# Mutating a nanobody against a Halioglobus peptidase-domain protein

The target was a peptidase S24/S26A/S26B/S26C domain-containing protein from Halioglobus.

Target sequence: MTSRAHIAEVLREGEALKLTVNGECMMPTLGPGSCITAQKANKYLPGDVLVFTTSHDSMLVHRLLGTLPGERLLCKADREPRPDALLPITRVVGRVIEIEGQPLRTQATKRLTCCLAFAWHLTRLATAKLVPRKTV

Starting nanobody, numbered sequentially rather than by an antibody scheme: QVQLQESGGGLVQPGGSLRLSCAASGSISSFSDLGWYRQAPGKQRELVAAIIFKNMLYYADSVKGRFTISRDNAKNTVYLQMNSLKPEDTAVYYCTAYRESTKQEYWGQGTQVTVSS

Predicted complex (target, then binder):
């Protein structure tokens, strides 16, 4: 068994994965050394904290703002002002369901804030497309 | 071909500390996973600590709070700081690395850690 396959097996507890976060970009929800449990779901809602892989073979834990057509997700780290590049749903490992053994309860106000941020970023994209590159 | 060389093992009394080092012959920044395994006599090899997907951490329950994995990309070295050592930590410790882009796995030759009075 390769070390990567063995690591994946060790991390798995049934349908869930347990990971330790290393970074501050999701403070105060997640800090360095926080142990999280992630579970794959059929759908993800604005405000969910997602674990996903990048095209550079790293793993990130960021918050979902919203879903675009074609199952493309717009996520953002809580501490960063700009959202990530669009994420295909196939890169999602799961949503965080527990932090330090306690269920993660995303408040309705946080979910609303995510919806508003999503609408804001969509508005900026629509505005950019309405301004032609050529004007003559 | 990357070579991994462990150092820092030895004999230590219970409650003591050791720092293991794993020097790579090439850049470690490209590795997806970096880790430490150990194998005690008559036991199966077990994963002790890892940095996975370049930035996520894993620790076995038996070492959590006592051991710390880290890396220094400028020195191409992975470390395992082992504190509050117990006799049951006695084992050969192996450094491993995995690069997803090439699907290649690398292992060091191991370093002996003995915790005894």
């Amino acid at each position: 068994m390769t070390s990567r396959a063995h690591i994946a097996e060790v991390l798995r507890e049934g349908e869930a994965l347990k990971l330790t976060v290393n970074g501050e970009c999701m403070m105060p929800t997640l800090g360095p050394g926080s142990c999280i449990t992630a579970q794959k779901a059929n759908k993800y809602l604005p405000g969910d904290v997602l674990v996903f892989t990048t095209s550079h073979d790293s793993m990130l834990v960021h918050r979902l703002l919203g879903t675009l057509p074609g199952e493309r997700l717009l996520c953002k780290a809580d501490r960063e002002p700009r959202p990530d590049a669009l994420l295909p749903i196939t890169r999602v490992v799961g949503r965080v369901i527990e932090i330090e053994g306690q269920p993660l309860r995303t408040q309705a106000t946080k979910r609303l804030t995510c919806c508003l941020a999503f609408a804001w970023h969509l508005t900026r994209l629509a505005t950019a497309k309405l301004v032609p590159r050529k004007t003559v | 071909q990357v070579q991994l060389q462990e150092s820092g093992g030895g004999l230590v009394q219970p409650g003591g500390s050791l720092r293991l080092s794993c020097a790579a012959s090439g850049s470690i920044s490209s590795f997806s996973d970096l880790g430490w395994y150990r194998q005690a006599p008559g036991k199966q090899r077990e994963l002790v600590a890892a940095i996975i997907f370049k930035n996520m951490l894993y620790y076995a329950d038996s070492v959590k709070g006592r051991f710390t994995i880290s890396r220094d990309n400028a020195k191409n070295t992975v470390y395992l700081q082992m504190n509050s050592l117990k006799p049951e930590d006695t084992a050969v410790y192996y450094c491993t690395a995995y690069r997803e882009s090439t699907k290649q796995e690398y292992w060091g030759q191991g370093t002996q850690v003995t915790v005894s009075s």

Every structure and outcome described here was predicted by computation, not measured.

## Step 1: L57F

The CDR2 mutation L57F scored below the starting design. Leu57 had made a backbone-to-backbone hydrogen bond with target Thr20 and rested against Thr20 and Asn22. A rigid ring may fit poorly beside this pairing, but the variant could not be placed reliably enough to tell.

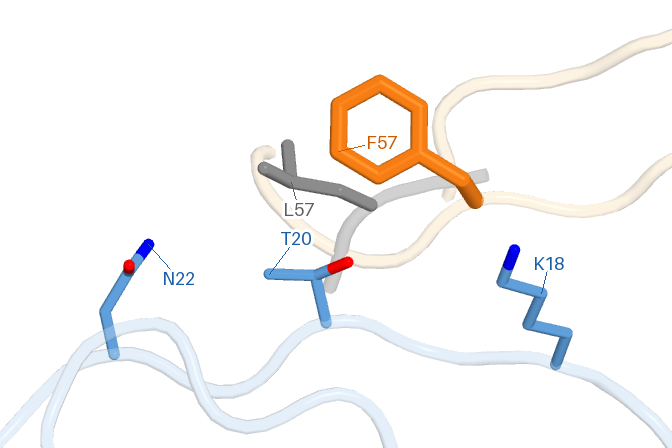
L57F near target Lys18, Thr20 and Asn22, with the old side chain gray, the new one orange and target residues blue. Only one of the repeated predictions is pictured each time, with dashes for its possible hydrogen bonds; the discussion ignores those that don't recur across predictions.

## Step 2: F53N/N55T/E105Y

F53N/N55T/E105Y also scored below the start. In CDR2, Phe53 had covered target Thr53, Ser58 and Met59, while the binder's Asn55 hydrogen-bonded to the Met59 backbone. Glu105 in CDR3 had hydrogen-bonded to target Ser3. The new pose was uncertain, and no single mutation could be blamed.

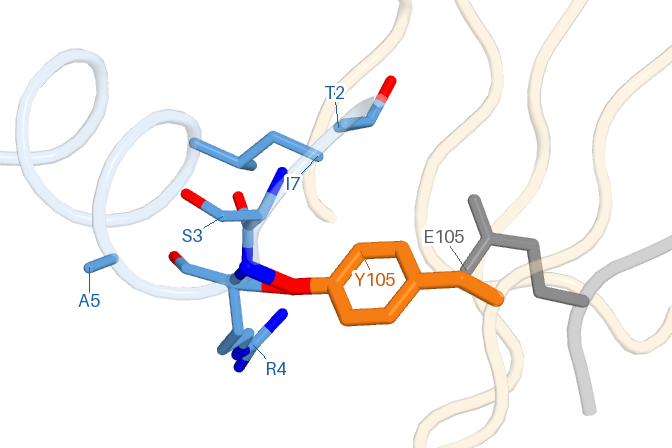
E105Y beside target Thr2, Ser3 and Arg4.

## Step 3: L57H

With L57H, the nanobody scored below the starting design and had no dependable pose. Both a polar and a nonpolar ring had now fared worse than leucine, suggesting that the surface at target Thr20 and Asn22 suits an aliphatic side chain better.

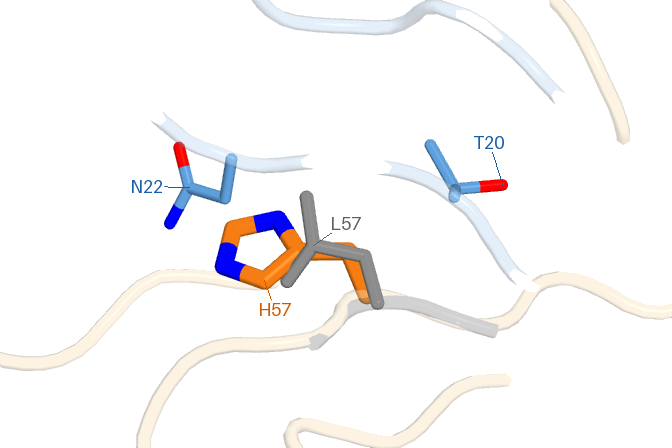
L57H laid onto the earlier design's pose, beside target Thr20 and Asn22.

## Step 4: S32R/N55F

The pair S32R/N55F scored below the start. Ser32 in CDR1 had hydrogen-bonded to target Asp57, and the binder's Asn55 to the target's Met59 backbone. Enlarging two small polar residues may have crowded these bonds, although the model was too uncertain to show it.

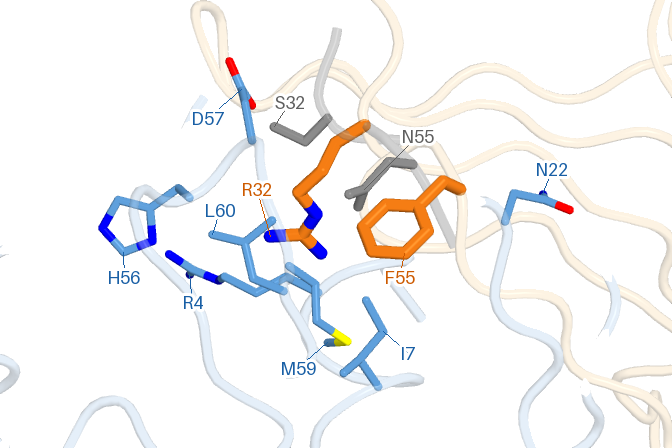
S32R and N55F among target residues including Arg4, Asn22, Asp57 and Met59.

## Step 5: D33L/K54E/Y58N

D33L/K54E/Y58N scored below the starting design. Asp33 in CDR1 had formed a salt bridge with target Arg4. In CDR2, Lys54 had lain against target Asp57, and Tyr58 against target Val10 and Leu11. No trustworthy pose emerged, but removing a charge pair, placing an acid near an acid and shrinking a hydrophobic contact were all plausible costs.

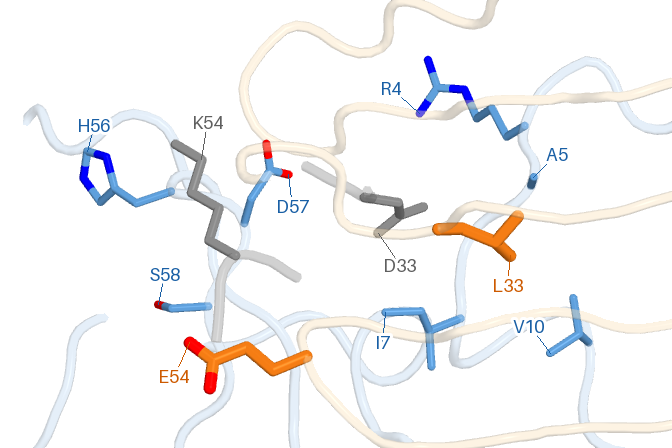
D33L and K54E with target residues including Arg4, Ile7, His56 and Asp57.

## Step 6: K54L/E105N

K54L/E105N scored below the start, which remained the best design so far. The binder's Lys54 had hydrogen-bonded to the backbone of target His56, and its Glu105 to target Ser3. Losing these charged groups may have weakened the bonds, but without a reliable pose the cause stayed open.

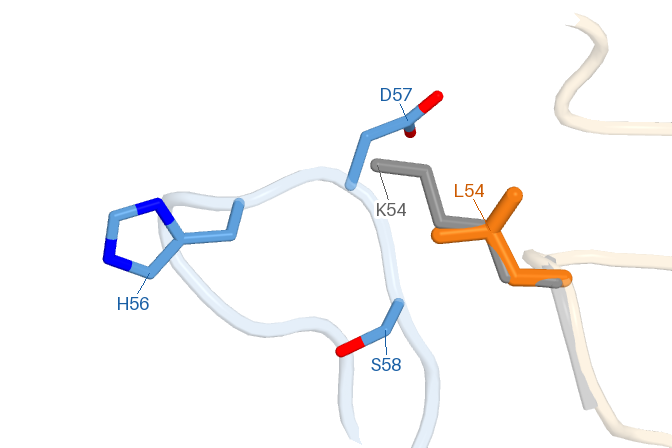
K54L near target His56, Asp57 and Ser58.

## Step 7: E100G

E100G, in CDR3, scored about level with the start and was not kept. Glu100 had formed a salt bridge with target Arg4 and leaned on Asp57, whereas glycine only grazed Asp57. Among other adjustments, the binder's Ser32 gained a hydrogen bond to Arg4. The bridge may have been worth little, or the rearrangement may have compensated for it.

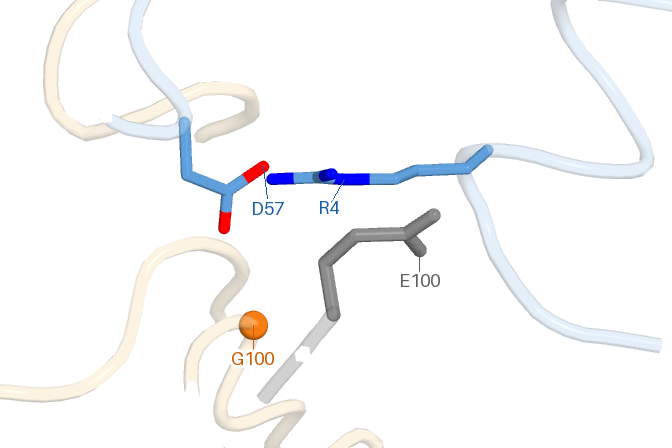
E100G beside target Arg4 and Asp57.

## Step 8: K54R/E105D

K54R/E105D scored above the start and became the best design so far. Both mutations preserved charge. Arg54 lost the lysine's hydrogen bond and only brushed target His56 and Asp57. Asp105 kept the glutamate's contacts with target Thr2 and Ser3, including hydrogen bonds to the serine's backbone and side chain, and the binder's Tyr98 gained contact with Thr2.

An acid suits the start of a helix, where backbone amides lack partners, and the shorter one may have drawn CDR3 closer. This step alone could not separate the two mutations.

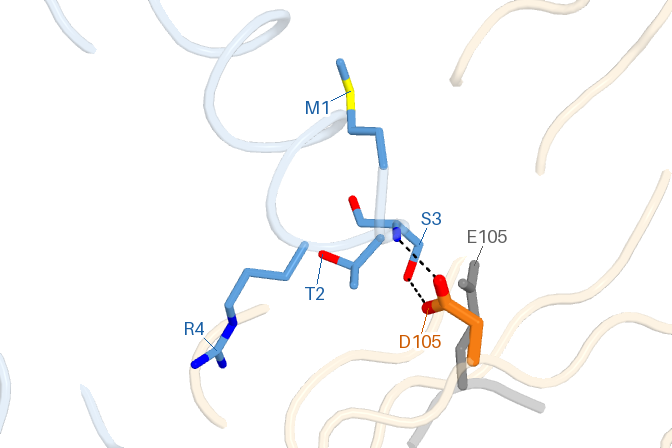
E105D beside target Met1, Thr2, Ser3 and Arg4.

## Step 9: S32V/L57F/Y98G

Added to that design, S32V/L57F/Y98G scored far below it. Valine lacked Ser32's hydroxyl for bonding to target Asp57, glycine removed the CDR3 ring that had covered target Thr2 and Arg4, and L57F had already fared poorly alone. Any of these could have contributed, and the variant's placement was uncertain.

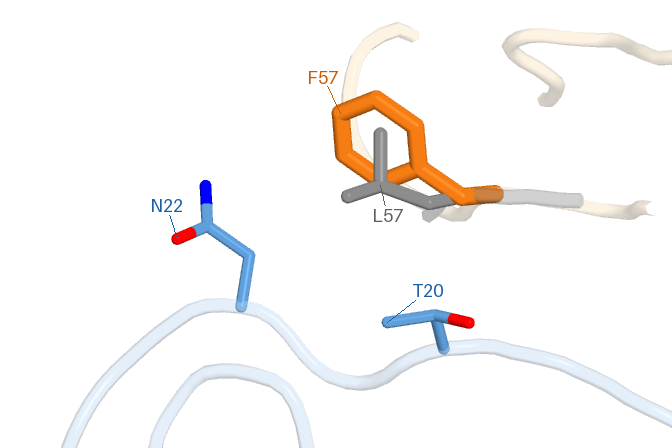
L57F next to target Thr20 and Asn22.

## Step 10: I52L

The CDR2 mutation I52L scored below the best design so far. Ile52 had touched Ile7 on the target helix, and leucine reached both Ile7 and Leu11. The contacts did not explain the decline.

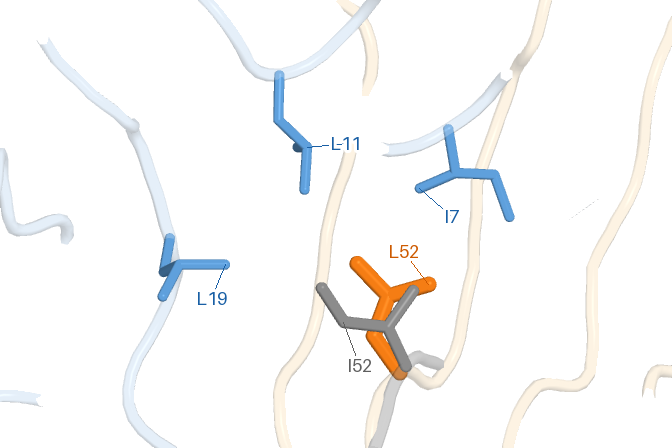
I52L with target Ile7, Leu11 and Leu19.

## Step 11: F53G/M56F/E100D

F53G/M56F/E100D scored far above the best design so far and was carried forward. Gly53 gave up the phenylalanine's broad packing but made a backbone-to-backbone hydrogen bond with target Met59. Also in CDR2, Phe56 retained the methionine's contacts with target Leu19, Val21 and Met59 and extended to Thr20, Leu60 and Val61. Removing one ring may have let the loop approach the target's strands while the new ring covered their largely hydrophobic surface.

Asp100 kept the salt bridge to target Arg4 and added a hydrogen bond from its own backbone to target Asp57, although the two acids remained close. The binder's Ser32 switched its hydrogen bond from Asp57 to Arg4, and its Arg54 bonded to the Asp57 backbone. The gain could be credited only to the three mutations together.

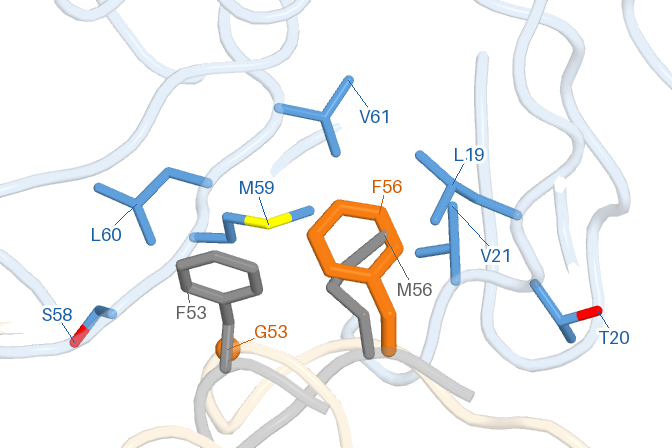
M56F and F53G with target residues including Leu19, Val21, Met59 and Val61.

## Step 12: I52F/Y98D/S101L

The combination I52F/Y98D/S101L scored below the step 11 design. The pose shifted, with Phe52 keeping target Ile7, leaving Leu11 and reaching Ser3, Arg4, Leu19 and Met59. Asp98 traded packing against target Arg4 for hydrogen bonds to Ser3, and Leu101 in CDR3 lost the serine's side-chain bond to target Asp57. Framework Leu47 also came away from target Ile7 and Val10. The new contacts apparently did not repay those lost.

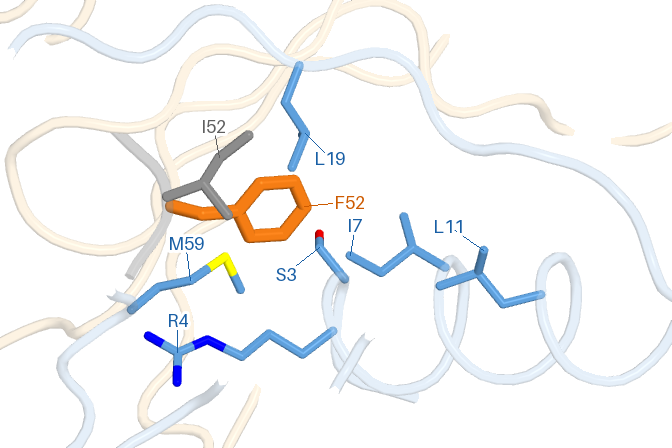
I52F among target Ser3, Arg4, Ile7, Leu11, Leu19 and Met59.

## Step 13: Y98V

Y98V alone scored far below the best design so far. Valine still touched target Arg4 but no longer reached Thr2. The binder's Arg54 and Phe56 lost contacts too, and a new salt bridge from its Lys103 to target Asp57 did not rescue the design. The tyrosine ring probably helped seat the nanobody by spanning a surface too wide for valine.

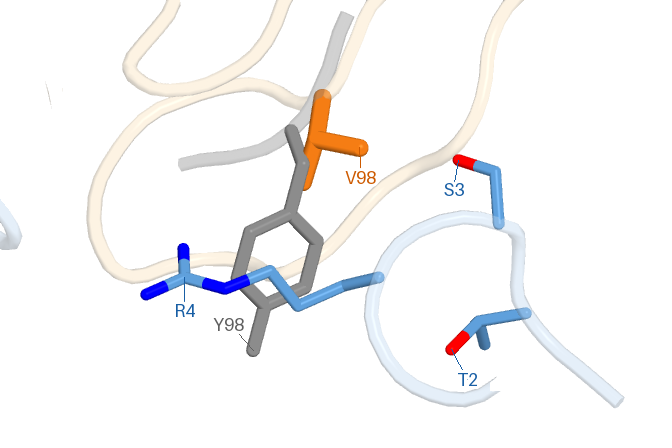
Y98V beside target Thr2, Ser3 and Arg4.

## Step 14: F31L

F31L, in CDR1, scored above the best design so far and was kept. Both side chains only skimmed target Asp57, so the effect was probably indirect. The neighbouring Ser32 left target Arg4 and hydrogen-bonded to the backbone and side chain of Asp57. Meanwhile, the binder's Arg54 lost its bond to that backbone, and its Asp100 lost the bridge to Arg4. The smaller leucine may have let CDR1 settle more favorably.

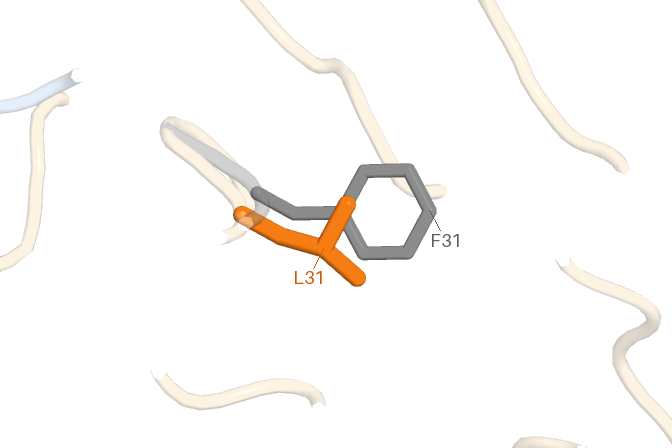
F31L, with no target residue close enough to be drawn.

## Step 15: D105E

The reversion D105E scored far below the step 14 design. Glutamate still hydrogen-bonded to target Ser3 but no longer packed against it, and the binder's Tyr98 lost target Thr2. The bridge from binder Asp100 to target Arg4 returned without saving the design. This isolated one mutation from step 8, though in a later background, and suggested that one extra methylene was enough to disturb the fit of CDR3.

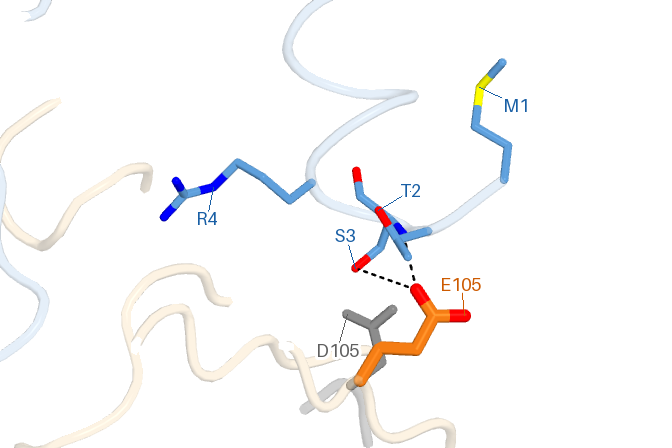
D105E beside target Met1, Thr2, Ser3 and Arg4.

## What the target wants from a binder

The best design overall came from step 14. It carried F31L/F53G/K54R/M56F/E100D/E105D, scored far above the start and had a confidently predicted interface.

Final sequence: QVQLQESGGGLVQPGGSLRLSCAASGSISSLSDLGWYRQAPGKQRELVAAIIGRNFLYYADSVKGRFTISRDNAKNTVYLQMNSLKPEDTAVYYCTAYRDSTKQDYWGQGTQVTVSS

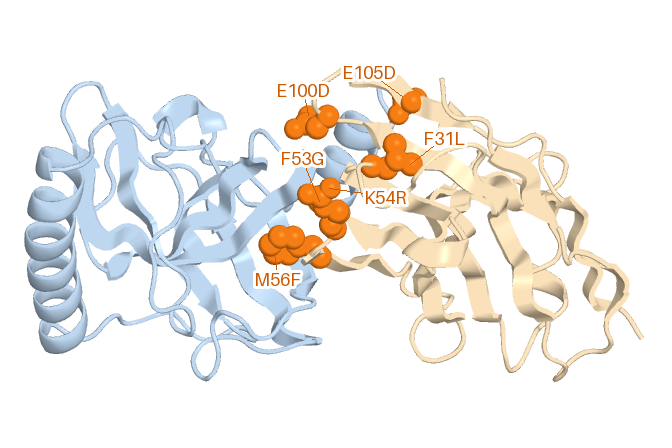
The final complex, with the target pale blue, the binder pale orange and side chains that differ from the start as orange spheres.

At the start of the target helix, the predictions favored a short acid at binder position 105, bonding to target Ser3, and a tyrosine at 98, spanning target Thr2 and Arg4. Single mutations supported both strongly. Along the helix, the binder's Asp33 paired with Arg4 and its Tyr37 bonded to His6, while its Leu47, Ile52 and Tyr58 covered target Ile7, Val10 and Leu11. Of these binder residues, only Ile52 was tested alone.

At the target's strands, the favored CDR2 made backbone hydrogen bonds through Gly53, Asn55 and Leu57 and laid Phe56 across the hydrophobic surface, though Gly53 and Phe56 were tested only together with Asp100. Target Asp57 received hydrogen bonds from the binder's small polar Ser32 and Ser101, and leucine was preferred to phenylalanine at nearby binder position 31.

The predictions argued against rings at binder position 57, leucine at 52, smaller residues at 98 and a longer acid at 105. They gave little reason to pursue a salt bridge from position 100 to target Arg4, and appeared to reward close fit more than added charge pairs.